# Side-chain swaps in a minibinder against a Fibrobacter DUF6973 protein

The site posed a problem of mixed chemistry. Aliphatic and aromatic side chains lay among histidines, serines and lysines, on both helices and loops, so a binder had to cover nonpolar surface while accommodating polar groups close by. The target was a DUF6973 domain-containing protein from an unclassified Fibrobacter, possibly a single domain of the full protein. All structures and binding effects described here were computed, and none was measured.

Target sequence: MGKFDSCDAVARIVFSHSYSCTSKAINFAEAIKNESPAQDDRGSWAGALRHVMWQADITSKHSAYIARKIGECHEVNYSPDTSKRFFSNLDDADSTADLLNNEIGRKNGLNRWYLTSKEQMLRALWEARTNGLFKVRQTPWGQYEVFREKMDDNTYRKHFDNVKRKLW

Starting design: SIEELEEAIKDLENYVKQLEKPKKDYKKWVEKNKNSPKFDPEDAKQKIKNVESMIEDDRKVIKKLKEQLEKEKAQ

Predicted structure:
Amino acid sequence: MGKFDSCDAVARIVFSHSYSCTSKAINFAEAIKNESPAQDDRGSWAGALRHVMWQADITSKHSAYIARKIGECHEVNYSPDTSKRFFSNLDDADSTADLLNNEIGRKNGLNRWYLTSKEQMLRALWEARTNGLFKVRQTPWGQYEVFREKMDDNTYRKHFDNVKRKLW
Amino acid sequence: SIEELEEAIKDLENYVKQLEKPKKDYKKWVEKNKNSPKFDPEDAKQKIKNVESMIEDDRKVIKKLKEQLEKEKAQ
């Protein structure tokens, strides 16, 4: 099926060489959370930005194919069909949002060999501002909806300045 | 699987090959622009160092993938 040992072997080997990308993505997400705390990372701006930046950075350094392999093996509730938008639980909604944001990140990383991980952080913020990222919200009846939201300009500027202050 | 390891090796070898031309072109651009008023020689030096380090790291990953492939073929 979709979760075989060789997928894990490829991901394991490349993950050890992409640890710097993962570590920087975690630091990026922590800066976002500290500036705009949320009760839950799942479906948040911090989670969305982490996946976009992470996948863009791996794509630029190793390839989109390798980034996809790592991203898919990383998701606990992996599903190849990301067309569903309404879920009965937060974890399934978050995994879908994560996979969709991973795809955005891979597109952003294509042909960007010259960008540093820090520049990929700023590009992820710009993507959130201009096209939006996938997030999760609870509907009035307790379902979880995956939706794409544009970051407002004030929030974008705050995160841009904060990331430059704390991580540059 | 053997097939997935072979795909990963082929993909990464192709990616390393694709990086050589942009690296060469950037070095030529640096030489042509080194006397421009806004040229930053330390930034240019760092970018060249970064892409060379990236290529070296990817070659190490290719070697490890090939070693794992040989181990799986022997099983």

The 75-residue binder met the target with two helices. Each mutant was made from the best design so far and compared with it.

## 1. D11->S and Y15->D

Both swaps lay in the binder's first helix. D11 had hydrogen-bonded to target S63 and rested against Y65, while Y15 had covered target H62 and S63 and hydrogen-bonded to the backbone of S60. Computed binding went down sharply. The mutant could not be placed with confidence, leaving its contacts unknown. Losing an aromatic ring while shortening a hydrogen-bonding neighbor may have left too little to hold this region, but the two effects could not be separated.

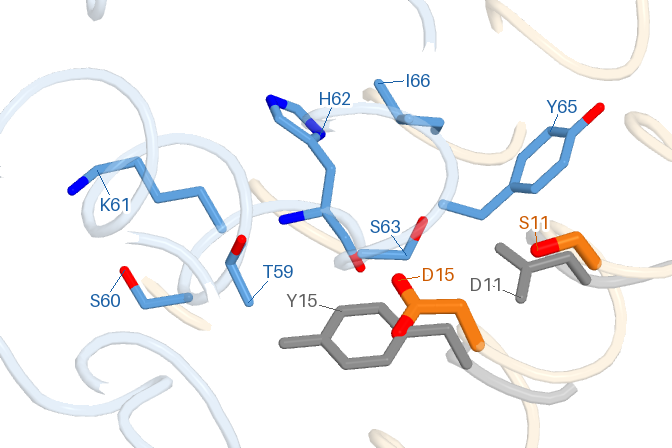
The D11->S and Y15->D swaps near target S60, H62, S63 and Y65, with old side chains in gray, new ones in orange and target residues in blue. Only one of the repeated predictions is pictured each time, with dashes for its possible hydrogen bonds; the text goes by what most predictions agree on, which may be fewer bonds.

## 2. A8->M

A8, also in the first helix, had sat against target V10. With methionine there, the mutant underperformed in silico. No reliable binding geometry emerged, though one plausible reading was that a space suited to a methyl group could not take a long side chain.

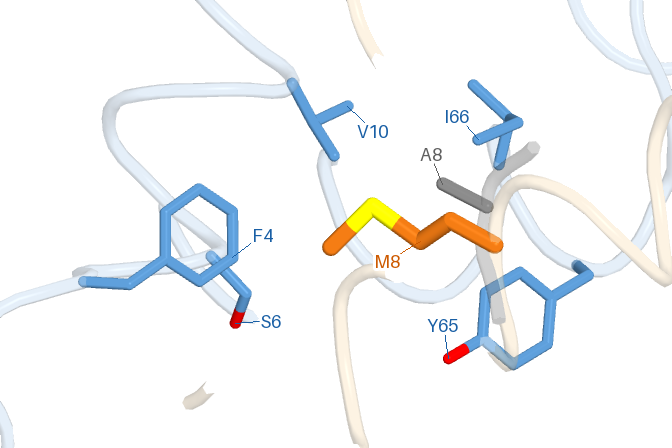
The A8->M swap near target V10, Y65 and I66.

## 3. V61->Y

In the binder's second helix, V61 had leaned on target H17. Predicted affinity decreased when it became tyrosine. The modelled complex was too uncertain to yield contacts, but the large, rigid ring may have crowded the target helix.

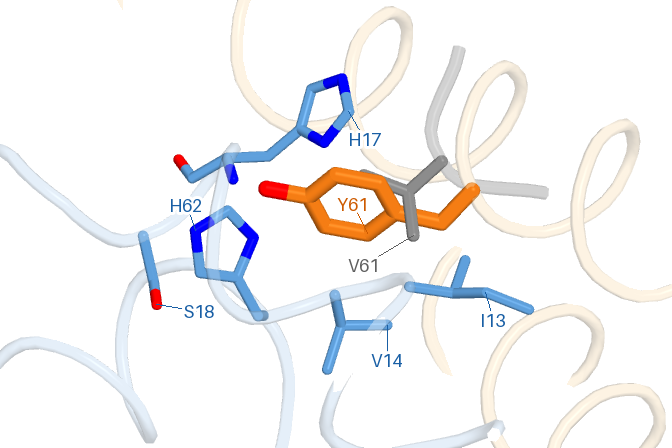
The V61->Y swap near target I13, V14 and H17.

## 4. Y15->F

This swap removed only the hydroxyl from binder Y15, which had bonded to the backbone of target S60 while the ring lay over H62 and S63. Computed binding went up, and the mutant became the best design so far.

F15 kept the ring contacts and added target K61. Elsewhere, binder E7 traded its hydrogen bond to target Y65 for a packing contact. The ring therefore seemed to be the useful part of residue 15. A hydroxyl must shed water to enter an interface, and its hydrogen bond may not have repaid that cost.

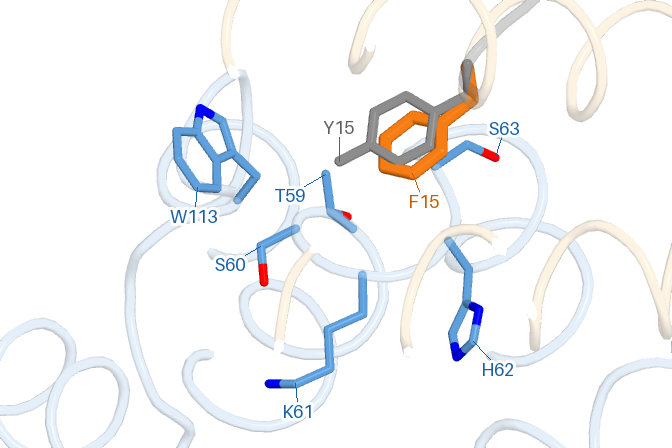
The Y15->F swap beside target S60, K61, H62 and S63.

## 5. A8->E

Glutamate replaced the binder alanine that touched target V10. The swap was expected to reduce affinity greatly, and the mutant's position on the target was uncertain. As with methionine, size was a likely problem. A carboxylate next to nonpolar V10 and near acidic target D8 could have added a further penalty.

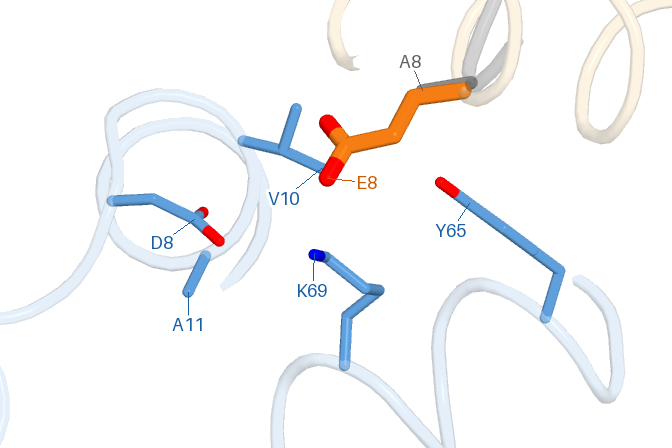
The A8->E swap near target D8, V10 and Y65, with the mutant laid onto the earlier design's pose.

## 6. L12->Q

L12, in the binder's first helix, had packed against target H62. The glutamine mutant underperformed by a wide margin in silico.

Q12 nevertheless hydrogen-bonded to target S63 and the backbone of H62, and it touched I66. Binder D57 lost contact with target H17. The new bonds apparently did not make up for placing an amide where a nonpolar side chain had been, so a gain in hydrogen bonds was a poor guide here.

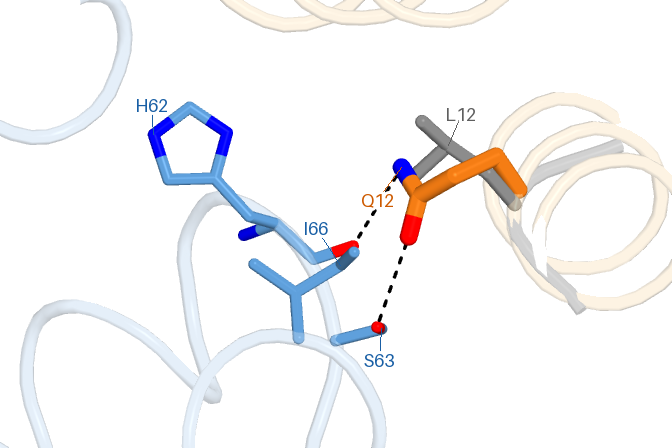
The L12->Q swap beside target H62, S63 and I66.

## 7. D58->S

From the second helix, binder D58 had formed a hydrogen bond with target H62. Shortening it to serine was expected to hurt binding. S58 only grazed target K61 and H62, and binder L12 shifted from H62 to I66. Serine probably lacked the reach to engage the histidine as the carboxylate had.

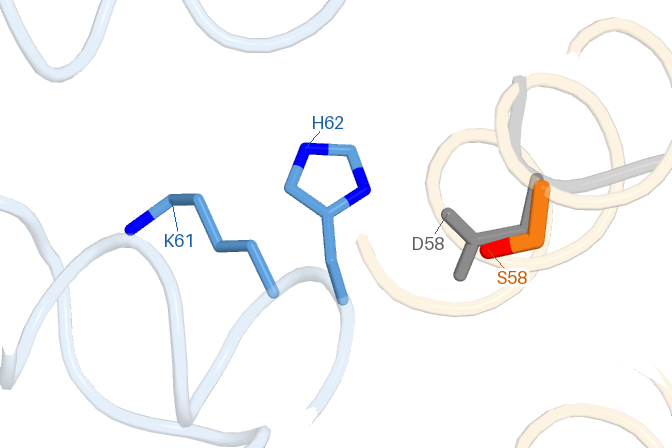
The D58->S swap near target K61 and H62.

## 8. L65->A

L65, further along the second helix, had covered target I13. With alanine in its place, predicted affinity decreased steeply. A65 scarcely reached I13, binder D57 lost its contact with target H17, and binder L12 picked up target I66. The likeliest cause was the loss of hydrophobic packing, since a methyl group could not fill the space left by leucine.

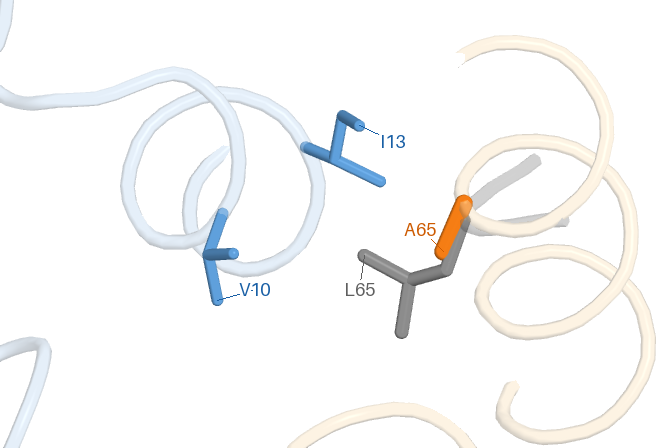
The L65->A swap near target V10 and I13.

## 9. D11->Y

Tyrosine replaced binder D11, the partner of target S63 and Y65. Computed binding went far down, and no trustworthy arrangement of the complex was found. The ring may have been too bulky, or the carboxylate's bond to S63 may have been needed. The latter would also fit the mutant that contained D11->S.

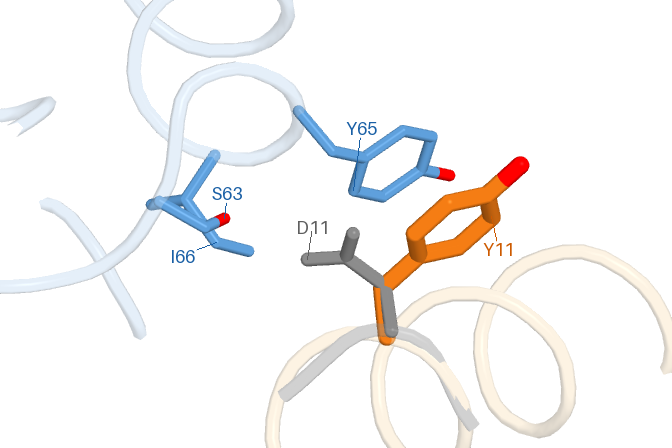
The D11->Y swap near target S63, Y65 and I66.

## 10. N50->Q

N50, in the binder's second helix, had made no lasting contact with the target. Lengthening it to glutamine was expected to enhance affinity, and the swap was carried forward.

Q50 hydrogen-bonded to the backbone of target W113 and L115. The extra methylene probably brought the amide within reach of this loop, where backbone groups can be free to pair with a partner. Unlike L12->Q, this swap added hydrogen bonds without giving up a nonpolar contact.

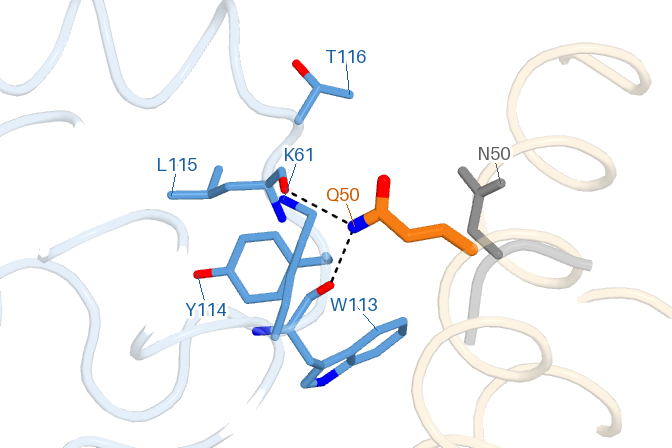
The N50->Q swap beside the target loop from W113 to T116.

## 11. P22->D

P22 lay within the binder's first helix and touched target W113. The aspartate mutant outperformed the best design so far in silico and took its place.

D22 still lay against W113, and binder K47 now reached the same tryptophan. Proline lacks a backbone NH and tends to distort helices, so replacing it may have let the binder settle better around W113. The contacts showed no specific role for the new charge.

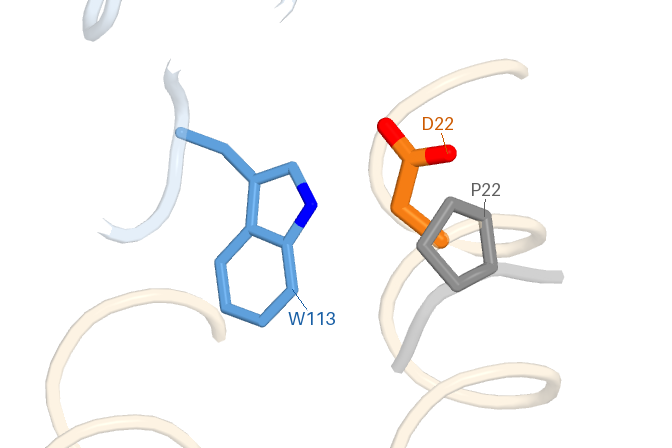
The P22->D swap beside target W113.

## 12. V61->I and K64->Q

Binder V61 and K64, about a turn apart in the second helix, had both been packed against target H17. Predicted affinity increased, and both swaps were kept.

I61 stayed on H17, while Q64 hydrogen-bonded to it and touched target I13. Binder D57 also gained a hydrogen bond to H17, and binder L65 reached target V10. Isoleucine may have filled a small gap that could not accept tyrosine, and a neutral amide may have suited the histidine better than lysine did. Neither swap was tested alone, so the gain belonged to the pair.

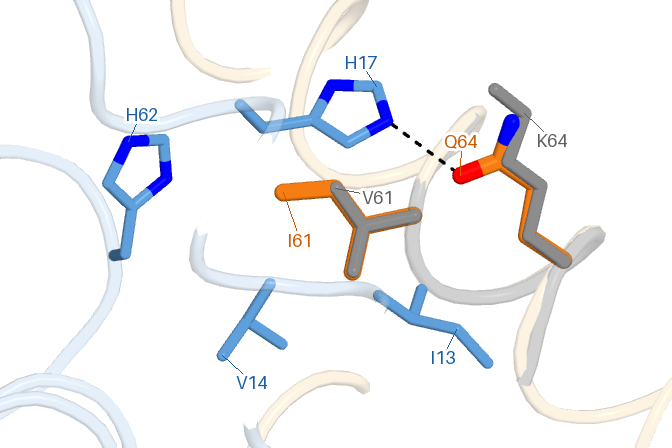
The V61->I and K64->Q swaps near target I13, V14 and H17.

## 13. M54->Y

M54, in the binder's second helix, had bridged target K61 and W113. Computed binding was essentially unchanged with tyrosine, and methionine was retained. Y54 touched the same two residues, which suggested that either a flexible chain or a ring could cover this surface.

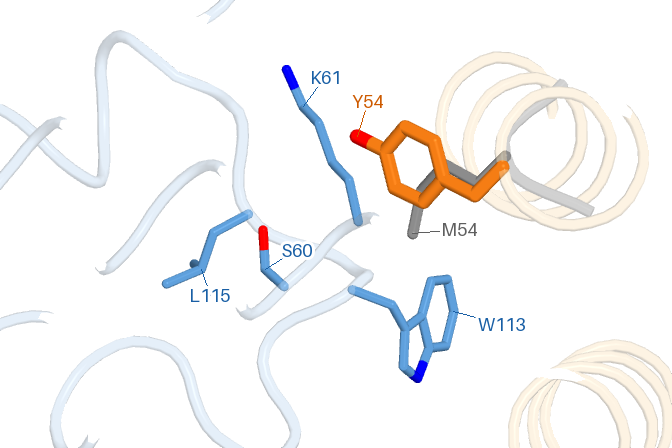
The M54->Y swap near target K61 and W113.

## 14. Y26->W

Binder Y26, in the first helix, had rested on target W113. The tryptophan mutant performed about equally in silico and was not adopted. W26 kept that contact, and binder Q64 added packing against target H17. The larger ring system apparently offered little beyond what tyrosine already supplied.

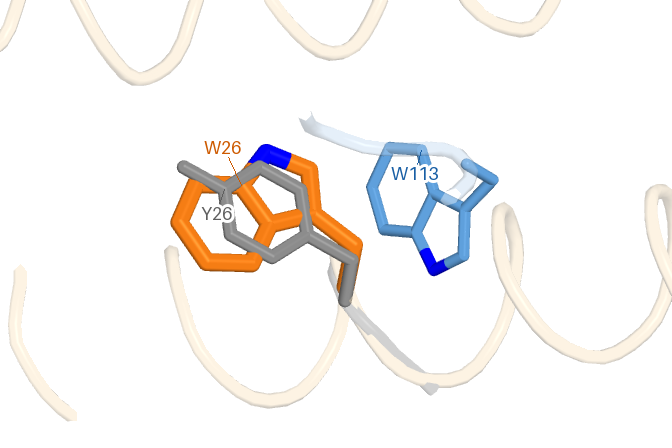
The Y26->W swap beside target W113.

## 15. Y26->I

The same binder tyrosine on target W113 was next exchanged for isoleucine. Predicted affinity decreased. I26 still touched W113 and binder D22 gained a hydrogen bond to it, but binder Q50 lost its bond to the backbone of target L115. Given the result with tryptophan, a broad aromatic face seemed to support this loop better than a branched aliphatic group.

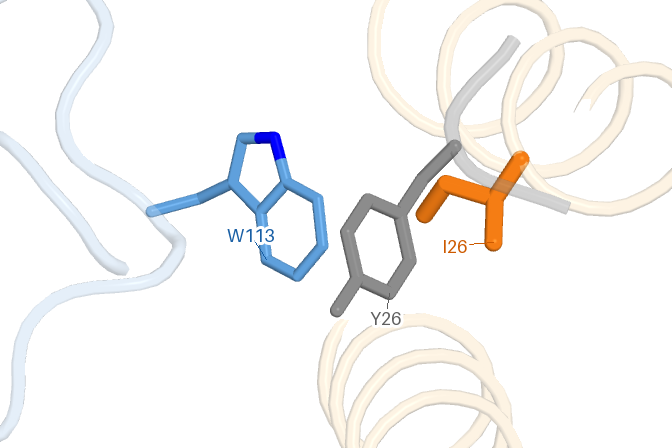
The Y26->I swap beside target W113.

## 16. L12->M

Methionine replaced the binder leucine that lay against target H62. The swap was expected neither to help nor to hurt appreciably, and leucine stayed. M12 maintained the H62 contact and extended to target I66. Set beside the glutamine mutant, this suggested that nonpolar character mattered more here than exact shape.

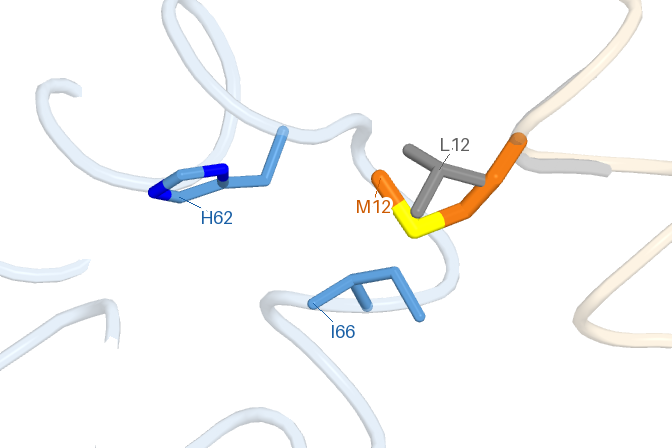
The L12->M swap near target H62 and I66.

## 17. E7->W and V51->W

Binder E7, in the first helix, had touched target Y65, and binder V51, in the second, had touched target W113. Computed binding went down heavily with the two tryptophans.

W7 now lay against target N111 and R112, and W51 against target F160. Binder D22 and Y26 lost W113, and binder K47 lost target Y114. Such different partners indicated that the binder had moved, perhaps because the added bulk did not fit the original interface. Neither swap could be blamed individually.

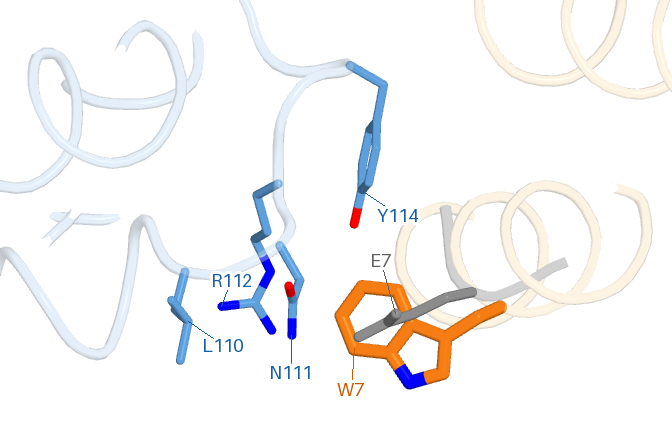
The E7->W swap near target N111, R112 and Y114, with the earlier binder laid onto the mutant's pose.

## The best design and what the target favored

The best design overall was mutant 12, which carried Y15->F, P22->D, N50->Q, V61->I and K64->Q. It far outperformed the starting design in silico, and its interface was predicted with confidence.

Final sequence: SIEELEEAIKDLENFVKQLEKDKKDYKKWVEKNKNSPKFDPEDAKQKIKQVESMIEDDRKIIKQLKEQLEKEKAQ

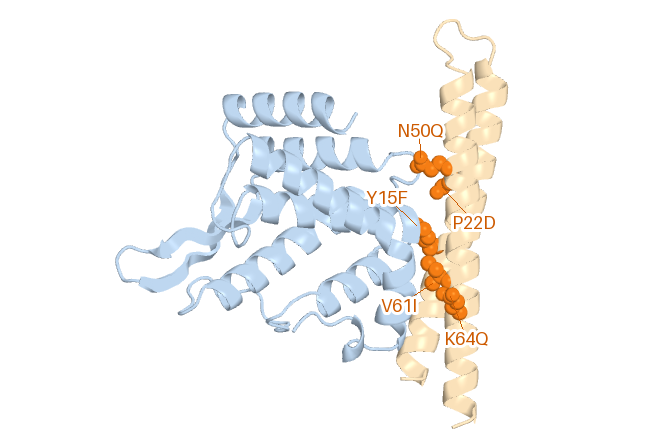
The final complex, with the target in pale blue, the binder in pale orange and the side chains that differ from the start as orange spheres.

Along the target helix bearing V10, I13 and H17, the predictions favored a small alanine at binder position 8 and a full-sized leucine at 65, with I61 and Q64 as a pair against H17. Around target K61, H62 and S63, they favored phenylalanine at binder position 15, leucine or methionine at 12, and keeping the hydrogen-bonding aspartates at 11 and 58. At the target's W113 loop, they favored an aromatic ring at binder position 26, aspartate over proline at 22, methionine or tyrosine at 54, and a glutamine at 50 that could reach the backbone.

The changes to avoid, by the same predictions, were long side chains at binder position 8, tyrosine at 11 or 61, and tryptophans at 7 and 51 together. Shortening 58 or 65 and making 12 polar were also disfavored. Overall, the modelled interface preferred closely fitted nonpolar packing, with hydrogen bonds added where they did not displace it.